# Side-chain variation in a minibinder against a bacterial cyclase family protein

The target was a bacterial cyclase family protein, possibly a single domain of it. Its site was a broad surface of strands, flanked by helices and loops, against which a 79-residue minibinder laid its own strands and a helix.

Target sequence: MQLNALAMATSAVLAFGSAPLHAQTWQMPPDNQRCPSKWGAADQRGSANMMKPESILRAAKLIKTGEVFELAAVLSPDPKEAFINANRVFNIYTTPALPVPNARVANEELIVSELGQIGTQFDAFAHQMWGDSFYNCFKLGDIGTRSGFKKLGVENVGSLMTRGVLIDVAGLKGVDMLPTSYNITPDDLQQAFA

Starting binder: MEFVVIVEPSGTVSIIGIEGKRPAVVLAGEDGPGIFVVTVARTPDGRFYVDVQLLPPLDREELLRAIAERANEVRRRVS

The predicted pose of the binder on its target:
């Protein structure tokens, strides 16, 4: 029943809409309309709460070849290899051991880095806010500290393993890669999702 | 196409069971609005910028708008 309702709503709303350049100014709904989350006022995980052990078991049945594609970028402290902004901090410092003939020694590396926006990152809810408000009505004044955000971080979400669905807009358009000037639309996504 | 997506808090993303394609946008989750979105954008020098965004509960219209807006933002960052 929920799947039919969602499919019907999506088809009706997204199929033919006006697309003014900036005519609609979105505003965050009042707190009493958006909070508490259906998972409770203390929830920090949002839709990750939908992942259950059973979900993981069902996802595992999708494995056919066992081939693994890792998407994480290899990060480098070399400014010439920065992805988006050379001012982002990512530094590695090596403390190698002195070699000893016929003996095992250990080497160390220290990383000093921003947590995200450097090439590969997981954005939990602390990453973005509207005004001073976050997911589930957490407020900047309550959770922001000089030593990090005390709520809504990735440590409260944990590892995720579930079913993924490719939304292949490039394939929909018959190209290997979309031109950089092309803006993906909700209609593109709807068509590629089908 | 359906496959397995694994995300670690570090931002590491692994895809298992996909054949012959590298994903550009992945919606993760079972039926419904999804749990997170992975956006993969290619830089001019051929590397991949990978963004994983956790989702709040969204209806379908909100979901598609959020995916489109974030995908376009990510692609502009690396172009």

All structures were computed rather than measured, and every verdict on binding is a prediction drawn from scoring a modeled interface. Each variant carried one or two swaps in the binder and was compared with the baseline, the best design up to that point.

## 1. Gly29→Trp

Gly29, in a binder loop, hydrogen-bonded through its backbone to target Arg163. With tryptophan there, predicted binding was essentially unchanged, and the baseline stood. Trp29 lost that bonding and only grazed target Thr162 and Arg163, suggesting that the loop could accommodate bulk without profiting from it.

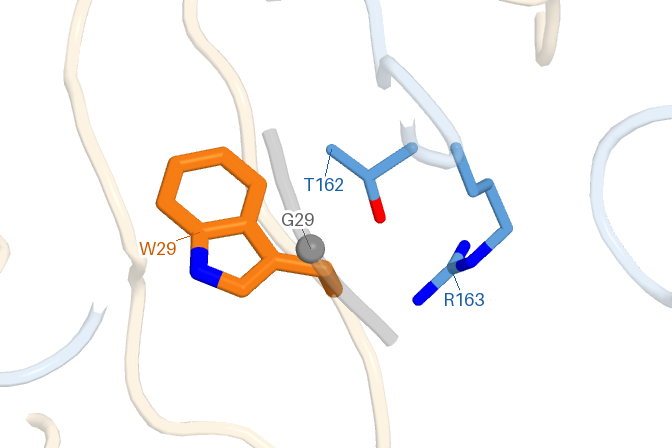
Gly29→Trp near target Thr162 and Arg163, with the old residue in gray, the new in orange and target residues in blue. Here and below, any dashes link polar atoms that lie close in one sampled model; some don't hold up in repeat predictions, and the text doesn't count them.

## 2. Arg47→Ala and Leu54→Phe

Both swaps lay in the binder's fifth strand. Arg47 had contacted target Glu81 and Phe83, while Leu54 rested against target Phe122, Phe125 and Val157 and paired backbones with Asp123. The calculation disfavored this variant. Ala47 made no lasting contact; Phe54 additionally reached target Ala48 and Leu160 but lost the backbone pairing. Either loss could have been responsible.

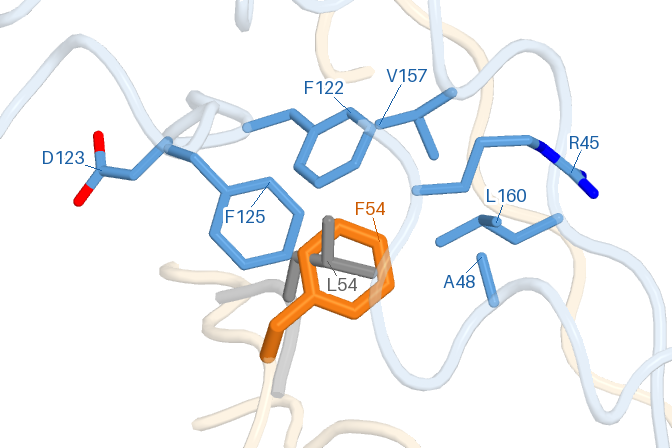
Leu54→Phe among target Ala48, Phe122, Asp123, Phe125, Val157 and Leu160.

## 3. Pro23→Gly and Glu61→Lys

The binder's loop residue Pro23 brushed target Leu71 and Leu166, whereas its helical Glu61 had no consistent partner. The swaps were predicted to be tolerated, without gain, and were not kept. Neither new residue engaged the target, which may explain why added flexibility and a reversed charge mattered little.

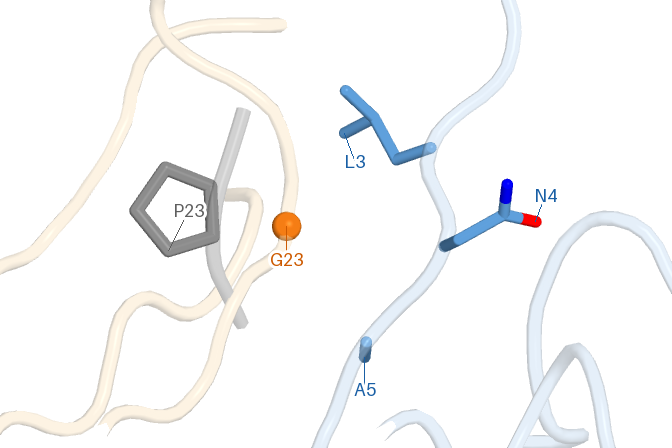
Pro23→Gly with target Leu3, Asn4 and Ala5, the old binder overlaid on the new pose.

## 4. Phe48→Trp and Ala66→Val

Phe48, in the fifth strand, lightly touched target Ala73, Phe83 and Gly119; Ala66, in the binder's helix, made no stable contact. This variant was superior by the score and became the baseline. Trp48 and Val66 remained equally peripheral, although binder Thr12 and Pro23 now met target Ala72 and Leu71, respectively. The larger side chains may have adjusted the binder's own packing, but neither can be credited alone.

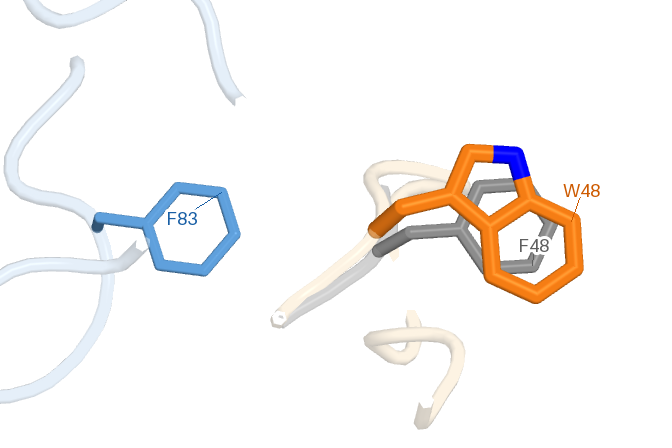
Phe48→Trp beside target Phe83.

## 5. Val26→Asn

Val26, in the third strand, lay against target Gly164. Asparagine reduced predicted binding. It found no lasting partner, the pose shifted, and contacts with target Leu62, Phe69 and Ala72 were lost. A nonpolar, β-branched residue probably supported the strand and covered the glycine better than a polar amide could.

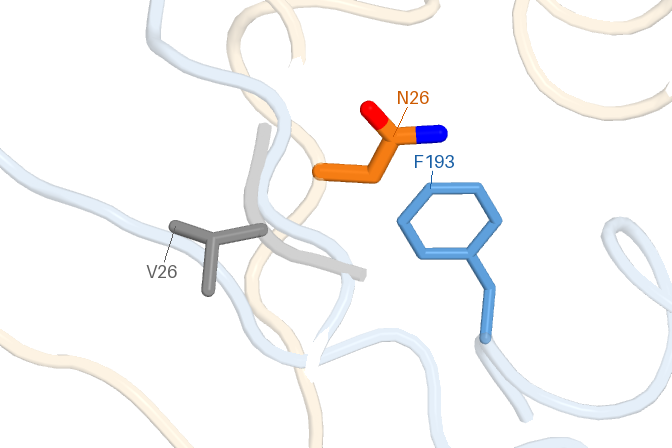
Val26→Asn with target Phe193, the old binder overlaid on the new pose.

## 6. Pro33→Ile

Pro33 sat in a binder loop, just within reach of target Met50. The calculation neither favored nor disfavored isoleucine, so proline stayed. Ile33 did settle against the methionine, but losses elsewhere, at target Leu71, Ala72 and Arg163, may have offset this hydrophobic contact.

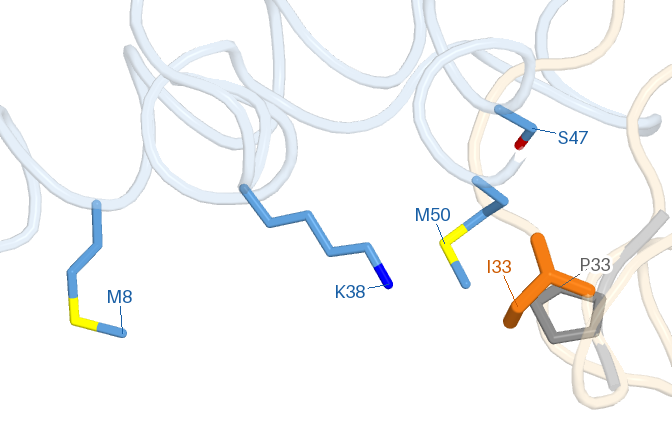
Pro33→Ile near target Lys38, Ser47 and Met50.

## 7. Val40→Ala

In the fourth strand, Val40 made only glancing contact with target Leu71. Shortening it was predicted to be advantageous, and Ala40 joined Trp48 and Val66 in the baseline. The alanine was similarly marginal, but binder Trp48 now pressed against Leu71 while binder Ile15 drew away. The smaller side chain plausibly gave the indole room to approach.

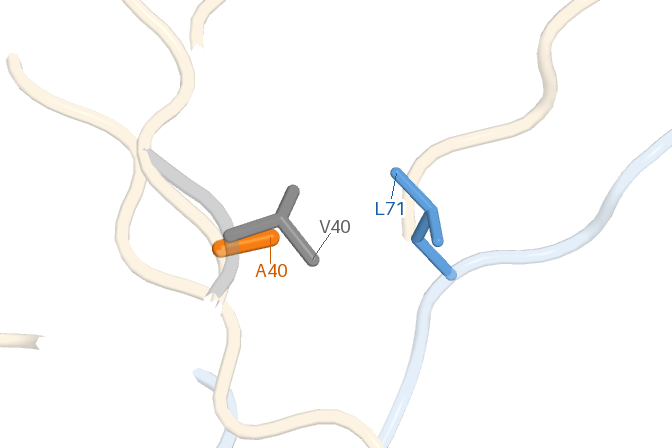
Val40→Ala beside target Leu71.

## 8. Ile15→Trp and Pro56→Leu

Ile15, in the second strand, paired backbones with target Phe69. The binder's loop residue Pro56 lay against target Phe125 and Tyr135 and hydrogen-bonded through its backbone to Ser47. Predicted binding was greatly reduced. Trp15 added packing with target Phe69 and Leu71, while Leu56 kept its aromatic neighbors but lost the hydrogen bond. The binder's first strand also lost contacts, so crowding and an altered loop may both have contributed.

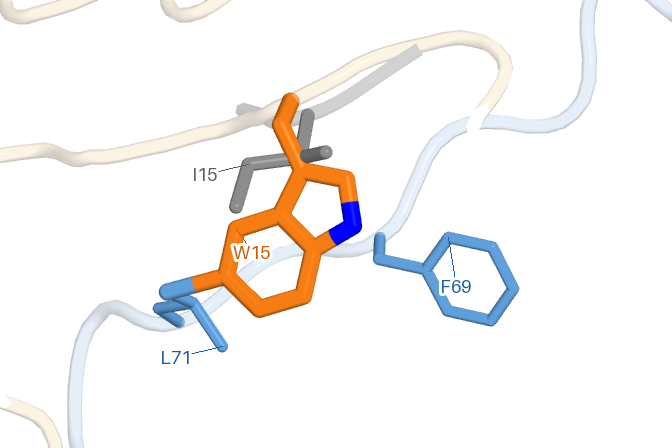
Ile15→Trp beside target Phe69 and Leu71.

## 9. Phe3→Tyr and Val5→Asp

These first-strand residues paired backbones with target Gly164 and Thr162, respectively. Phe3 also covered target Gly164 through Leu166, and Val5 leaned on the threonine. The variant was far inferior by the score. Both pairings disappeared, Tyr3 no longer reached Leu166, and Asp5 scarcely met the target. Burying a carboxylate, on a residue poorly suited to strands, was a likely cost, although its effect was not separated from the tyrosine's.

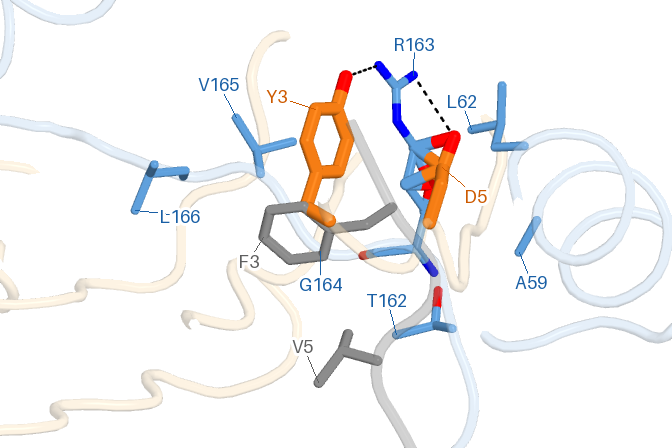
Phe3→Tyr and Val5→Asp along target Thr162 to Leu166.

## 10. Ile15→Trp

Here Ile15, the backbone partner of target Phe69, was replaced alone. The swap was predicted to be damaging. Trp15 again packed against target Phe69 and Leu71, and binder Phe3 and Val5 again lost packing with target Val165 and Thr162. The bulky ring apparently disturbed its neighbors. The larger decline in variant 8 suggests that Leu56 had added a penalty there.

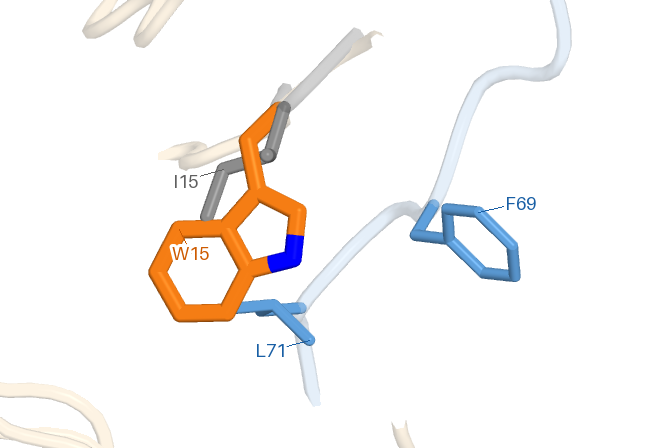
The single swap Ile15→Trp with target Phe69 and Leu71.

## 11. Val7→Asn

Val7, in the first strand, touched target Phe122 and paired backbones with Leu160. Asparagine was disfavored by the calculation. Both interactions survived, so the local contacts did not explain the result. An amide may simply have been costly to strip of water in these nonpolar surroundings.

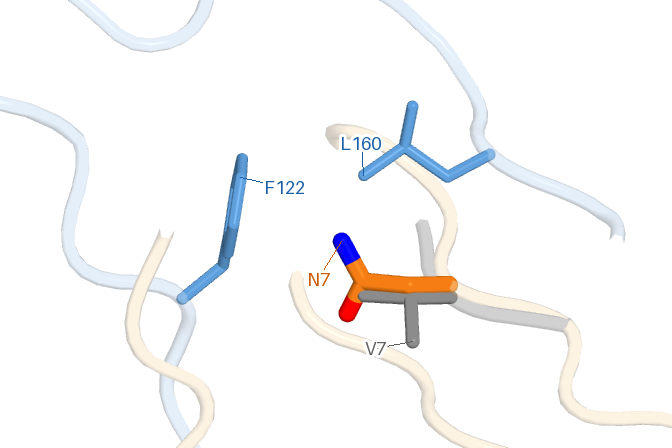
Val7→Asn near target Phe122 and Leu160.

## 12. Leu55→Phe and Glu69→Arg

Leu55 bonded to target Ser47 through its loop backbone, and Glu69, on the binder's helix, grazed target Leu3. Together the swaps reduced predicted binding. Phe55 kept its bonding and Arg69 packed against Leu3, but binder Ile35 lost packing with target Ser47 and Ala48, and binder Leu54 its pairing with Asp123. The phenyl ring may have displaced nearby residues, though neither swap was tested alone.

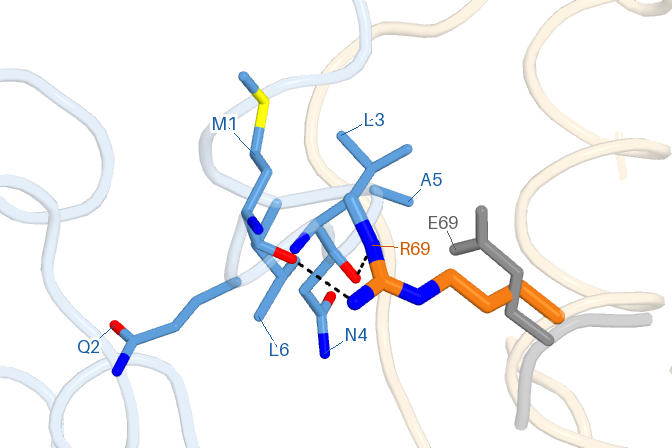
Glu69→Arg beside target Met1 to Leu6.

## 13. Glu8→Asp

Glu8, at the end of the first strand, hydrogen-bonded to target Ser159. The aspartate variant was inferior by the score. Asp8 retained the charge but lost the bond, only skimming target Ser159 and Phe122, which suggests that side-chain reach mattered here.

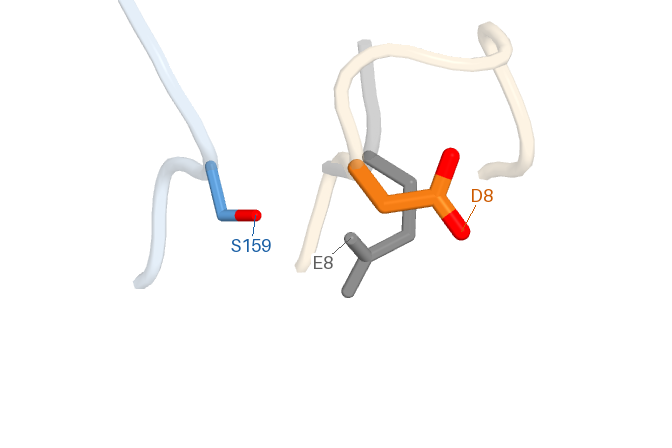
Glu8→Asp beside target Ser159.

## 14. Asp51→Glu

Asp51, in the fifth strand, hydrogen-bonded to target Gln121 and lay near the similarly charged Asp123. Predicted binding remained about the same with glutamate, which was not adopted. Glu51 lost the bond and stayed close to Asp123; a new backbone hydrogen bond from binder Val50 to Gln121 may have compensated.

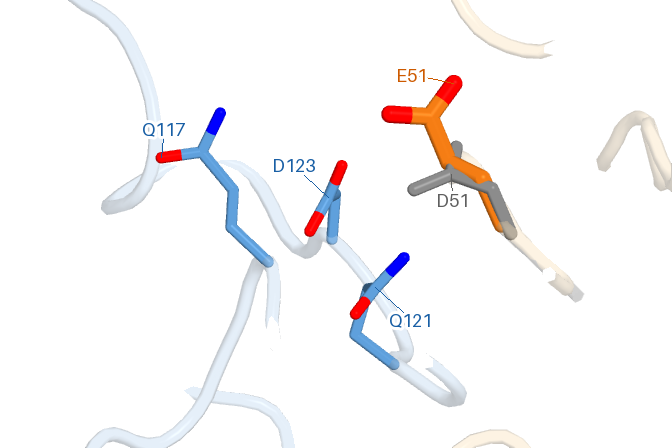
Asp51→Glu with target Gln117, Gln121 and Asp123.

## 15. Glu30→Leu

From a binder loop, Glu30 touched target Ser55, formed a salt bridge with Arg58 and made a backbone hydrogen bond to Arg163. Leucine was predicted to be damaging. Of these contacts, only that with Ser55 remained, consistent with this arginine-bearing patch preferring an acidic partner.

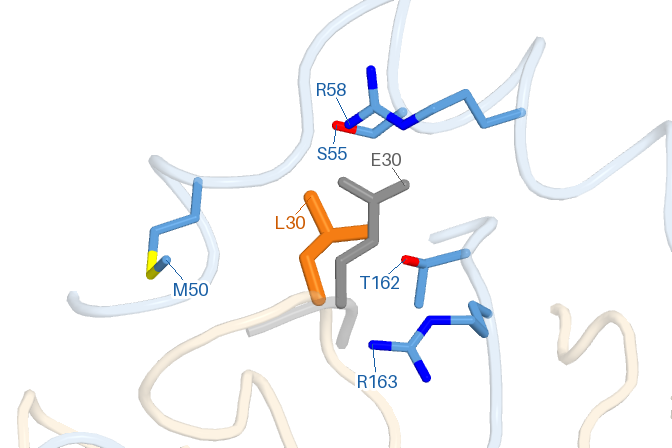
Glu30→Leu near target Ser55, Arg58 and Arg163.

## 16. Gly20→Ile

Gly20, in the loop after the binder's second strand, had no persistent target contact. Isoleucine improved predicted binding and was retained. Ile20 covered target Leu166, and the loop's contacts were redistributed: binder Glu19 met target Phe69, and binder Arg22 replaced Lys21 in the salt bridge to target Asp168. The gain probably reflected both hydrophobic packing and this rearrangement.

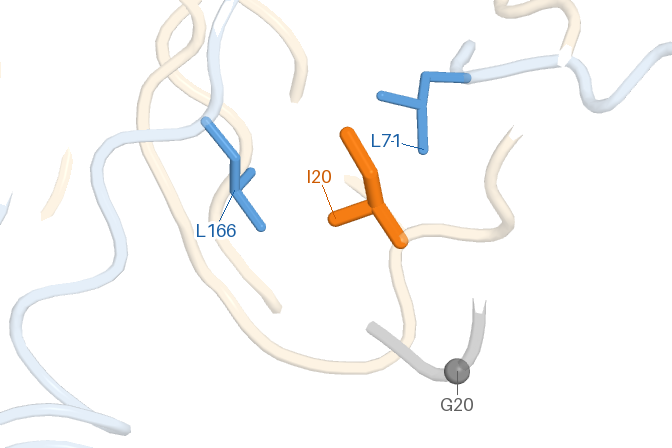
Gly20→Ile with target Leu71 and Leu166, the old binder overlaid on the new pose.

## The resulting design and the target's preferences

Variant 16 was the best overall. Carrying Gly20→Ile, Val40→Ala, Phe48→Trp and Ala66→Val, it was far superior to the starting binder by the score, and its interface was predicted with confidence.

Final binder: MEFVVIVEPSGTVSIIGIEIKRPAVVLAGEDGPGIFVVTAARTPDGRWYVDVQLLPPLDREELLRVIAERANEVRRRVS

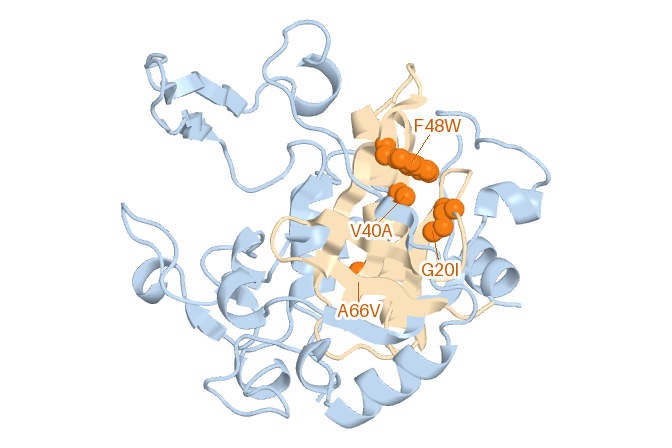
The final complex, with the target in pale blue, the binder in pale orange and side chains differing from the start as orange spheres.

The predictions favored a binder whose strands paired with the target's at Phe69 to Leu71, Gly119 to Asp123 and Leu160 to Ile167. Along these strands they favored nonpolar binder residues: valines at 7 and 26, isoleucine rather than tryptophan at 15, and Phe3 together with Val5. They also favored a hydrophobic residue at binder position 20 against target Leu166, and a small one at 40 with Trp48 near target Leu71. Glutamates were preferred at binder positions 8 and 30, where they reached target Ser159 and Arg58.

The calculation disfavored polar swaps at the packed strand positions, shortening Glu8 and removing the charge of Glu30. It also supported keeping binder Arg47 and Leu54 to Pro56, although these were changed only in paired swaps. Added bulk was generally not favored where it cost neighboring residues their strand packing or backbone bonds, even when the new side chain touched more of the target.